Interviewer: The nanobody covers a helix face and a neighbouring strand on its target, a DUF3942 domain-containing protein from Bacillus.

The target sequence is: MSFKTEFAKRAKVYLGEDLDEKIIIDAHKELFDFFYEIKQEIGTVKNPKYQFIIMSGETVSITIDDTCFEISVNIESNTLDIKRNSGMIEQIIVRDGEPYSTKSERKFDTNILEEYLKEIFGEKLGL

The starting nanobody is: QVQLVESGGGLVQAGGSLRLSCAASESISSRQPMGWFRQAPGPEREFVATISWSGGKTYYRNSVKGRFTISRDNAKNTVYLQMNNMKPEDTAVYYCAALKDPGIIDERDVDYWGQGTQVTVSS

Co-folded model of the target and the binder:
């Protein structure tokens, strides 16, 4: 890390800015296309036991019956919190300036999103 | 042609209140979810609050929950944003927006934007 980079990082921390916070928020925003495409394929559903909300940069949640999947930005820990019904599945952290899955020990990407959905909804939907 | 016109922006002291209004063409306000987005210098445009066309579902950015209230009056084709306990961080250009899907709160789901109204919160 160069002096200029380290000076800027330490100054931003002192002034209350957090580079990792921006990385995590941006990582959440990049999830939009994946979930948007799924939501559009599902279309309009009248069943009150279904809810699919995309709040870009904050939360995505999918509820089917009694099962709720959620990906949320946690600015206190600078993580993406991946949850099933309030239970934490994992936290995506910032590592080397990139979102990183500690559970999979690799860079966070859309393939991991498919694994979450299969794990959480696979039995219910016959996936 | 659809038009969204914001009003009510201005200067307010920290801790004060301000109410924004957005008048919409008749065809838009009776059928679409509506929302408010804001843009401060430098950062991208961020959502603030959205409301379904029926008024039954509302969503708020976490940083404004409990301080801001979105509402609509479909008889007047108008959407409101009541902003209470305002902070300097709320300083931005506020844009009214018509959305396609009430469950998609992202600028990429916006059909129509207003021109924007400046809100400035002094300390």
């Amino acid at each position: 890390m160069s002096f200029k980079t380290e000076f800027a990082k330490r100054a931003k921390v002192y002034l209350g800015e957090d580079l990792d916070e921006k990385i995590i928020i941006d990582a959440h925003k990049e999830l939009f296309d994946f979930f948007y495409e799924i939501k559009q394929e599902i279309g309009t559903v009248k069943n009150p036991k279904y809810q699919f909300i995309i709040m870009s940069g904050e939360t995505v949640s999918i509820t089917i019956d009694d099962t709720c999947f959620e990906i949320s930005v946690n600015i206190e820990s600078n993580t993406l919190d991946i949850k099933r019904n309030s239970g934490m599945i994992e936290q995506i952290i910032v590592r080397d300036g990139e979102p990183y899955s500690t559970k999979s020990e690799r860079k966070f990407d859309t393939n991991i999103l498919e694994e979450y959905l299969k794990e959480i909804f696979g039995e219910k939907l016959g996936l | 042609q659809v038009q969204l016109v914001e009003s009510g922006g201005g200067l307010v002291q920290a801790g004060g209140s301000l109410r924004l209004s957005c008048a919409a063409s008749e065809s838009i306000s009776s059928r679409q979810p509506m929302g408010w987005f804001r843009q401060a210098p430098g950062p991208e445009r961020e959502f603030v609050a959205t409301i379904s066309w029926s008024g039954g579902k509302t969503y708020y950015r976490n940083s404004v929950k409990g301080r801001f209230t979105i509402s609509r009056d479909n008889a007047k084709n108008t959407v409101y944003l009541q902003m209470n306990n305002m902070k300097p961080e709320d300083t931005a250009v506020y844009y009214c927006a018509a959305l396609k899907d009430p469950g998609i709160i992202d600028e990429r789901d916006v059909d129509y934007w207003g021109q924007g109204t400046q809100v400035t919160v002094s300390s």

Numbering each chain sequentially, with no antibody scheme, what meets what?

Designer: The target's helix presents Lys29, Phe32, Tyr36 and Lys39, beside a stretch running from Phe52 to Glu58. The binder's CDR3 loop touches both, with support from CDR2 and the framework. All structures and changes in binding here are computed, not measured.

Interviewer: Call the best design so far the parent. Does mutating the binder's aspartate 106 to alanine weaken or strengthen the association?

Designer: It is predicted to weaken it. In CDR3, Asp106 rests against the target's Phe32 and Ser56 and hydrogen-bonds to that serine. Alanine, with no polar side chain, keeps only the Phe32 contact. The binder's Asn62 also loses a hydrogen bond to target Glu58.

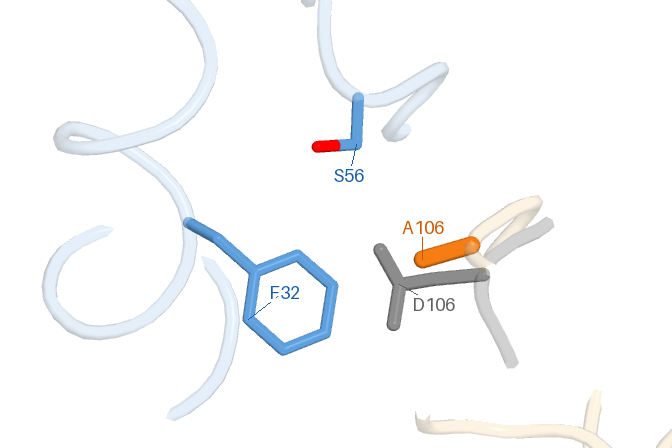
Aspartate 106 to alanine, with the old side chain gray, the new one orange, and target Phe32 and Ser56 blue. Here and below, any dashes link polar atoms that lie close in one sampled model; only those that persist from model to model count as bonds in the text.

Interviewer: Does glycine 103 to lysine, with isoleucine 104 to phenylalanine, favour or disfavour binding?

Designer: It strongly disfavours predicted binding. In the parent's CDR3, Gly103 makes a backbone hydrogen bond with target Ile54, while Ile104 sits against the helix at Phe32, Tyr36 and Lys39. The mutant cannot be placed reliably. Crowding is plausible, but either mutation could be responsible.

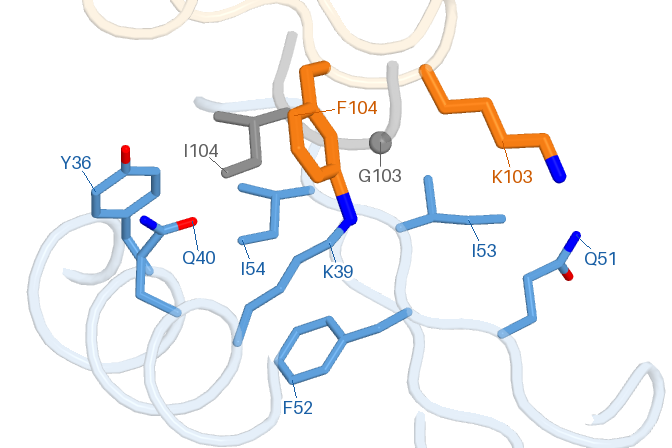
Glycine 103 to lysine and isoleucine 104 to phenylalanine, near target Tyr36, Lys39, Ile53 and Ile54.

Interviewer: If isoleucine 104 to tryptophan were the only difference from the parent, would binding remain the same?

Designer: No, it is expected to fall sharply. No dependable bound structure emerges, so I can only infer that the double ring is too large for isoleucine's place against the helix.

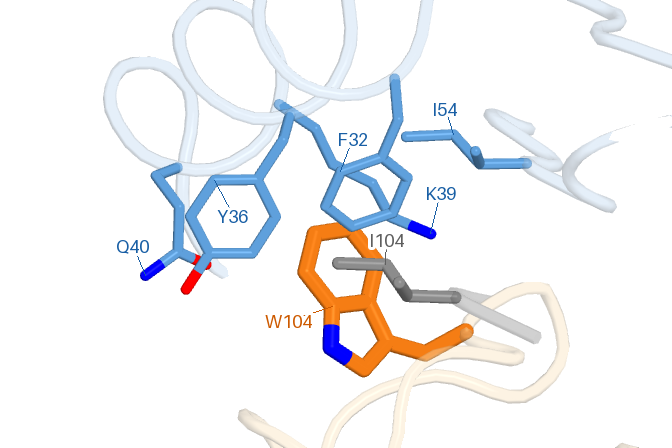
Isoleucine 104 to tryptophan, near target Phe32, Tyr36 and Lys39.

Interviewer: Does aspartate 106 to phenylalanine weaken or strengthen the association?

Designer: It weakens it greatly in the prediction, leaving the binder's position uncertain. Phenylalanine's side chain cannot hydrogen-bond to target Ser56, and its ring may not fit beside Phe32.

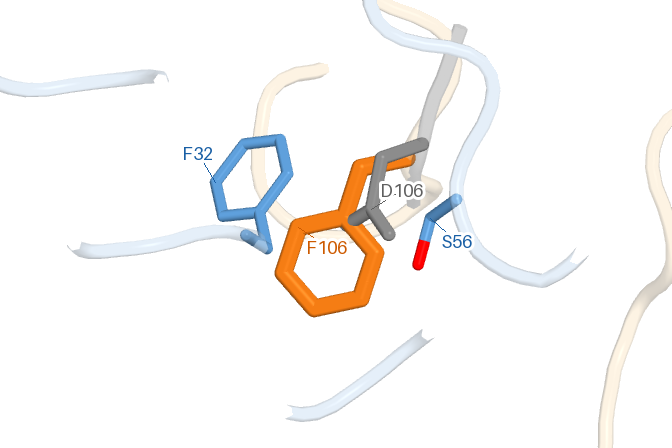
Aspartate 106 to phenylalanine, beside target Phe32 and Ser56.

Interviewer: Is binding favoured or disfavoured when glycine 103 to phenylalanine accompanies aspartate 106 to phenylalanine?

Designer: Heavily disfavoured, as modelled, with no trustworthy complex. The mutation at 106 does that alone, so this says little about a ring at 103, beside the target's strand.

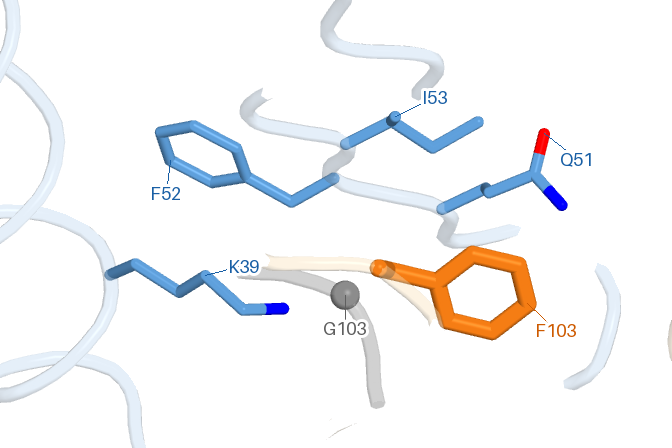
Glycine 103 to phenylalanine, near target Lys39, Phe52 and Ile53.

Interviewer: With only aspartate 106 to tyrosine, would binding stay the same?

Designer: No, predicted binding drops steeply, and the new contacts are unresolved. Tyrosine can form hydrogen bonds, but its hydroxyl probably lies too far out to replace aspartate's bond to target Ser56.

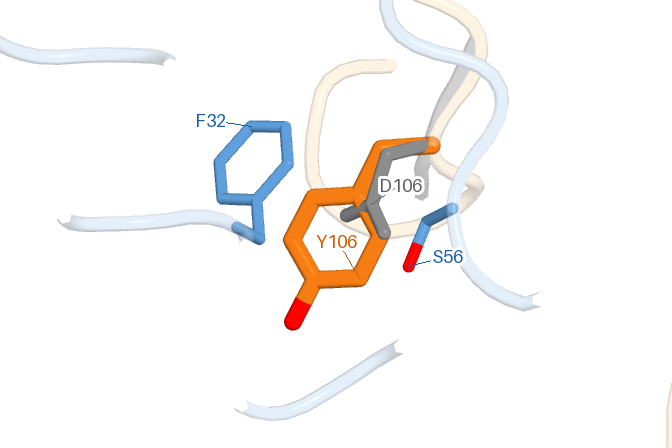
Aspartate 106 to tyrosine, beside target Phe32 and Ser56.

Interviewer: Does aspartate 101 to glutamate, with aspartate 106 to glutamate, loosen or tighten the association?

Designer: It is computed to loosen it greatly. The parent's Asp101, also in CDR3, forms a salt bridge with target Lys39. Both charges survive, yet the mutant finds no convincing fit, suggesting that length matters at one or both positions.

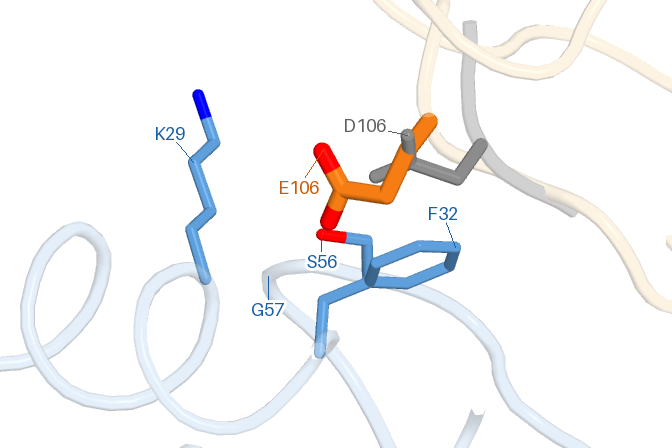
Aspartate 106 to glutamate, laid onto the parent's pose near target Lys29, Phe32 and Ser56.

Interviewer: Comment on whether aspartate 106 to asparagine favours or disfavours binding.

Designer: The prediction is that it disfavours it. Asparagine still touches target Phe32 and Ser56 and keeps the hydrogen bond, so the contacts don't explain the loss. Perhaps the negative charge itself helps.

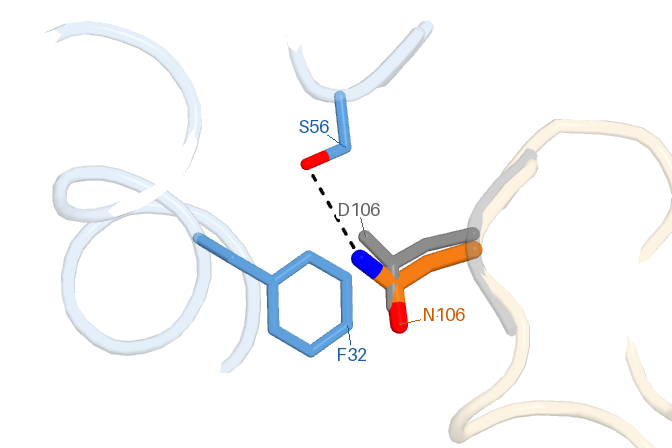
Aspartate 106 to asparagine, beside target Phe32 and Ser56.

Interviewer: If isoleucine 104 to valine were the sole change, would binding remain the same?

Designer: No, it is predicted to increase, and this mutant becomes the parent. Valine meets the same target residues, Phe32, Tyr36 and Lys39, so no new contact accounts for the gain. Still branched and hydrophobic but one carbon smaller, it may settle more easily against the helix.

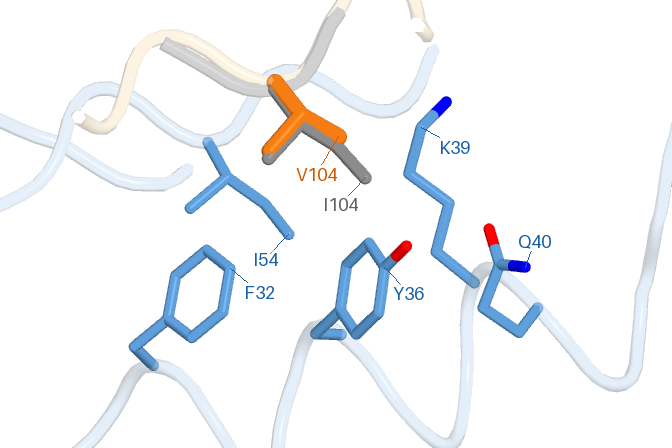
Isoleucine 104 to valine, near target Phe32, Tyr36 and Lys39.

Interviewer: Does glycine 103 to glutamine, with arginine 108 to lysine, weaken or strengthen the association?

Designer: It weakens the modelled association. Gln103 keeps the backbone bond, touches target Ile53 and hydrogen-bonds to Lys39. In CDR3, Lys108 retains arginine's contact with target Phe32 and adds a salt bridge to Asp33, while the binder's Arg61 gains packing against target Glu58. These additions leave the decline unexplained.

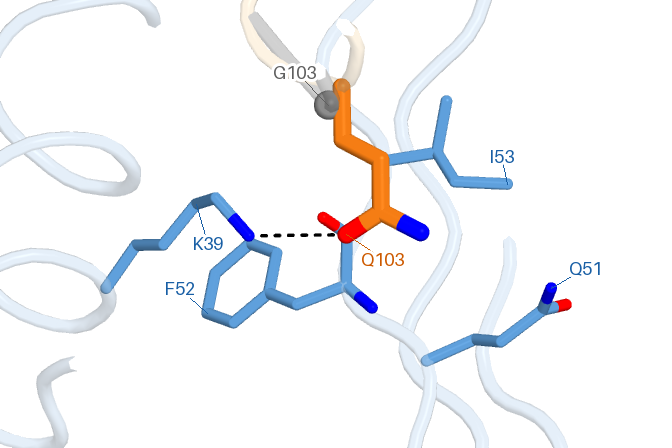
Glycine 103 to glutamine, near target Lys39 and Ile53.

Interviewer: Does tyrosine 59 to leucine favour or disfavour binding?

Designer: It is expected to disfavour it. In this parent, Tyr59 of CDR2 lies against target Ile53 and Met55. Leucine reaches only Ile53, and the framework's Asn62 loses its hydrogen bonds and packing with target Glu58. The broad ring probably covers this hydrophobic strand better.

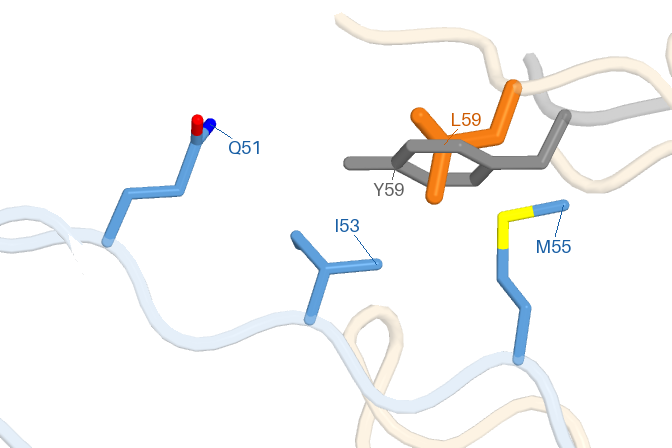
Tyrosine 59 to leucine, beside target Ile53 and Met55.

Interviewer: Would binding be unchanged with just valine 104 to tyrosine?

Designer: No, computed binding falls a long way. Valine's fit against the helix gives way to an uncertain arrangement. As with the other aromatic residues here, excess bulk is the likely cause.

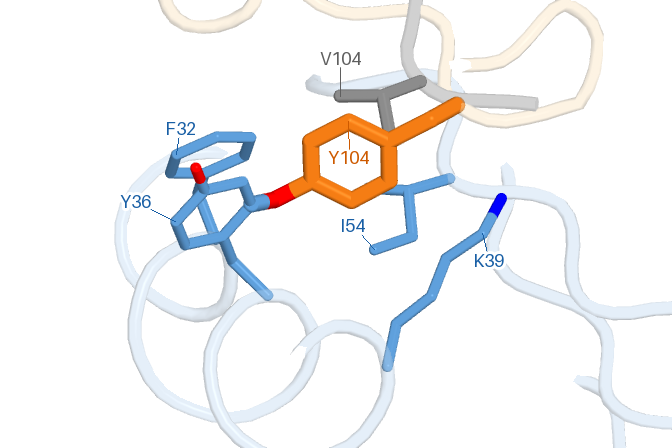
Valine 104 to tyrosine, near target Phe32, Tyr36 and Lys39.

Interviewer: Does glycine 103 to alanine, with isoleucine 105 to methionine, weaken or strengthen the association?

Designer: It is predicted to strengthen it greatly, and both mutations join Val104 in the parent. Ala103 keeps the backbone bond to target Ile54 and adds contact with Ile53. Its neighbour Met105, like isoleucine, makes backbone hydrogen bonds with target Ile54 and Ser56 and leans on Met55. The binder's Asp109 gains a hydrogen bond to target Tyr36. The added methyl group or methionine's flexibility may improve the fit, but neither mutation is tested alone.

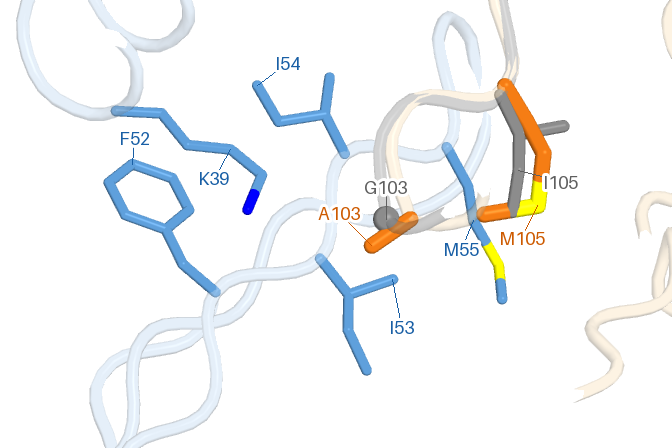
Glycine 103 to alanine and isoleucine 105 to methionine, along target Ile53, Ile54 and Met55.

Interviewer: Is aspartate 106 to glutamine favourable or unfavourable for binding?

Designer: Very unfavourable, by the prediction. Glutamine still touches target Phe32 and Ser56 but loses the hydrogen bond, perhaps because it is too long, and it lacks the charge. A new salt bridge from the binder's Arg108 to target Asp33 does not compensate.

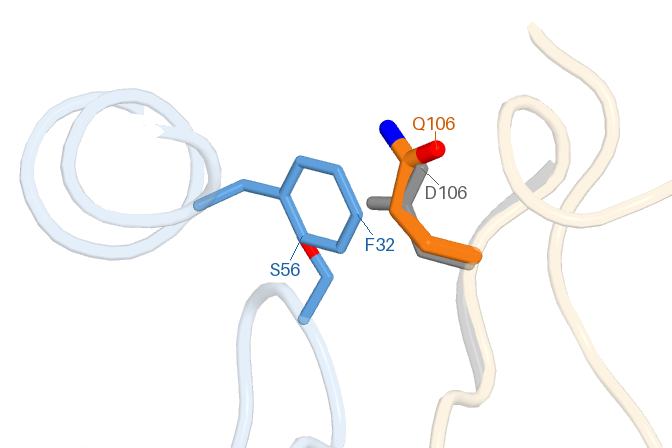
Aspartate 106 to glutamine, beside target Phe32 and Ser56.

Interviewer: If alanine 103 to proline and arginine 108 to alanine were the only differences, would binding remain the same?

Designer: No, it is expected to decrease severely, with no reliable bound arrangement. Proline may distort the backbone pairing with target Ile54, while alanine removes a side chain that, in this parent, touches target Phe32 and hydrogen-bonds to the backbone of Lys29. The two effects cannot be separated.

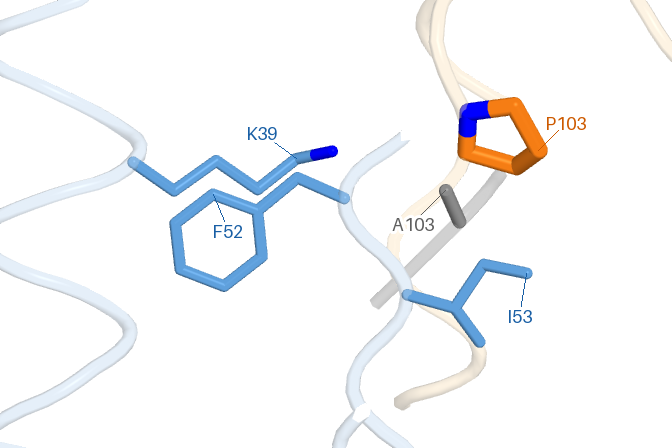
Alanine 103 to proline, near target Lys39, Phe52 and Ile53.

Interviewer: Which design comes out best?

Designer: The one combining glycine 103 to alanine, isoleucine 104 to valine and isoleucine 105 to methionine. Its interface is modelled with confidence, and its predicted binding is far better than the starting nanobody's.

Its sequence is: QVQLVESGGGLVQAGGSLRLSCAASESISSRQPMGWFRQAPGPEREFVATISWSGGKTYYRNSVKGRFTISRDNAKNTVYLQMNNMKPEDTAVYYCAALKDPAVMDERDVDYWGQGTQVTVSS

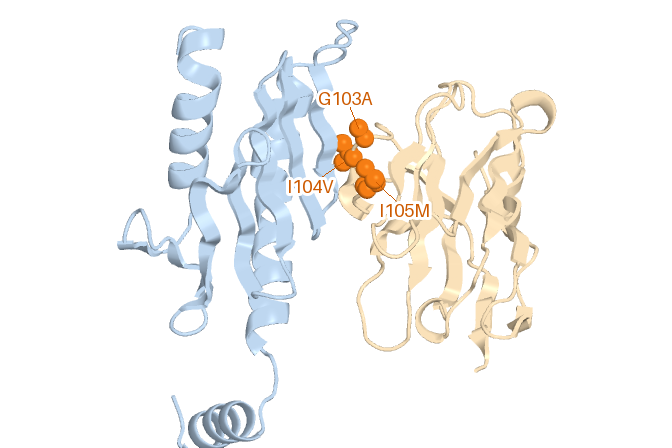
The final complex, with the target pale blue, the binder pale orange and the mutated side chains as orange spheres.

Interviewer: What does this target want from a binder?

Designer: The predictions favour a CDR3 whose backbone pairs with target Ile54 and Ser56, carrying small Ala103 together with flexible, hydrophobic Met105. Between them, compact Val104 suits the helix face. At 106 they favour short, charged aspartate, hydrogen-bonded to target Ser56, over every replacement tried, and at 59 tyrosine's ring over leucine.

Around that core, the best design keeps salt bridges from its Glu44, Arg61 and Asp101 to target Lys29, Glu58 and Lys39 respectively, plus contacts from its Phe47, Asn62, Arg108 and Asp109, though none of these is tested alone. The predictions argue against aromatic bulk at 104 or 106, against lengthening or neutralising Asp106, and against assuming that extra contacts mean tighter binding.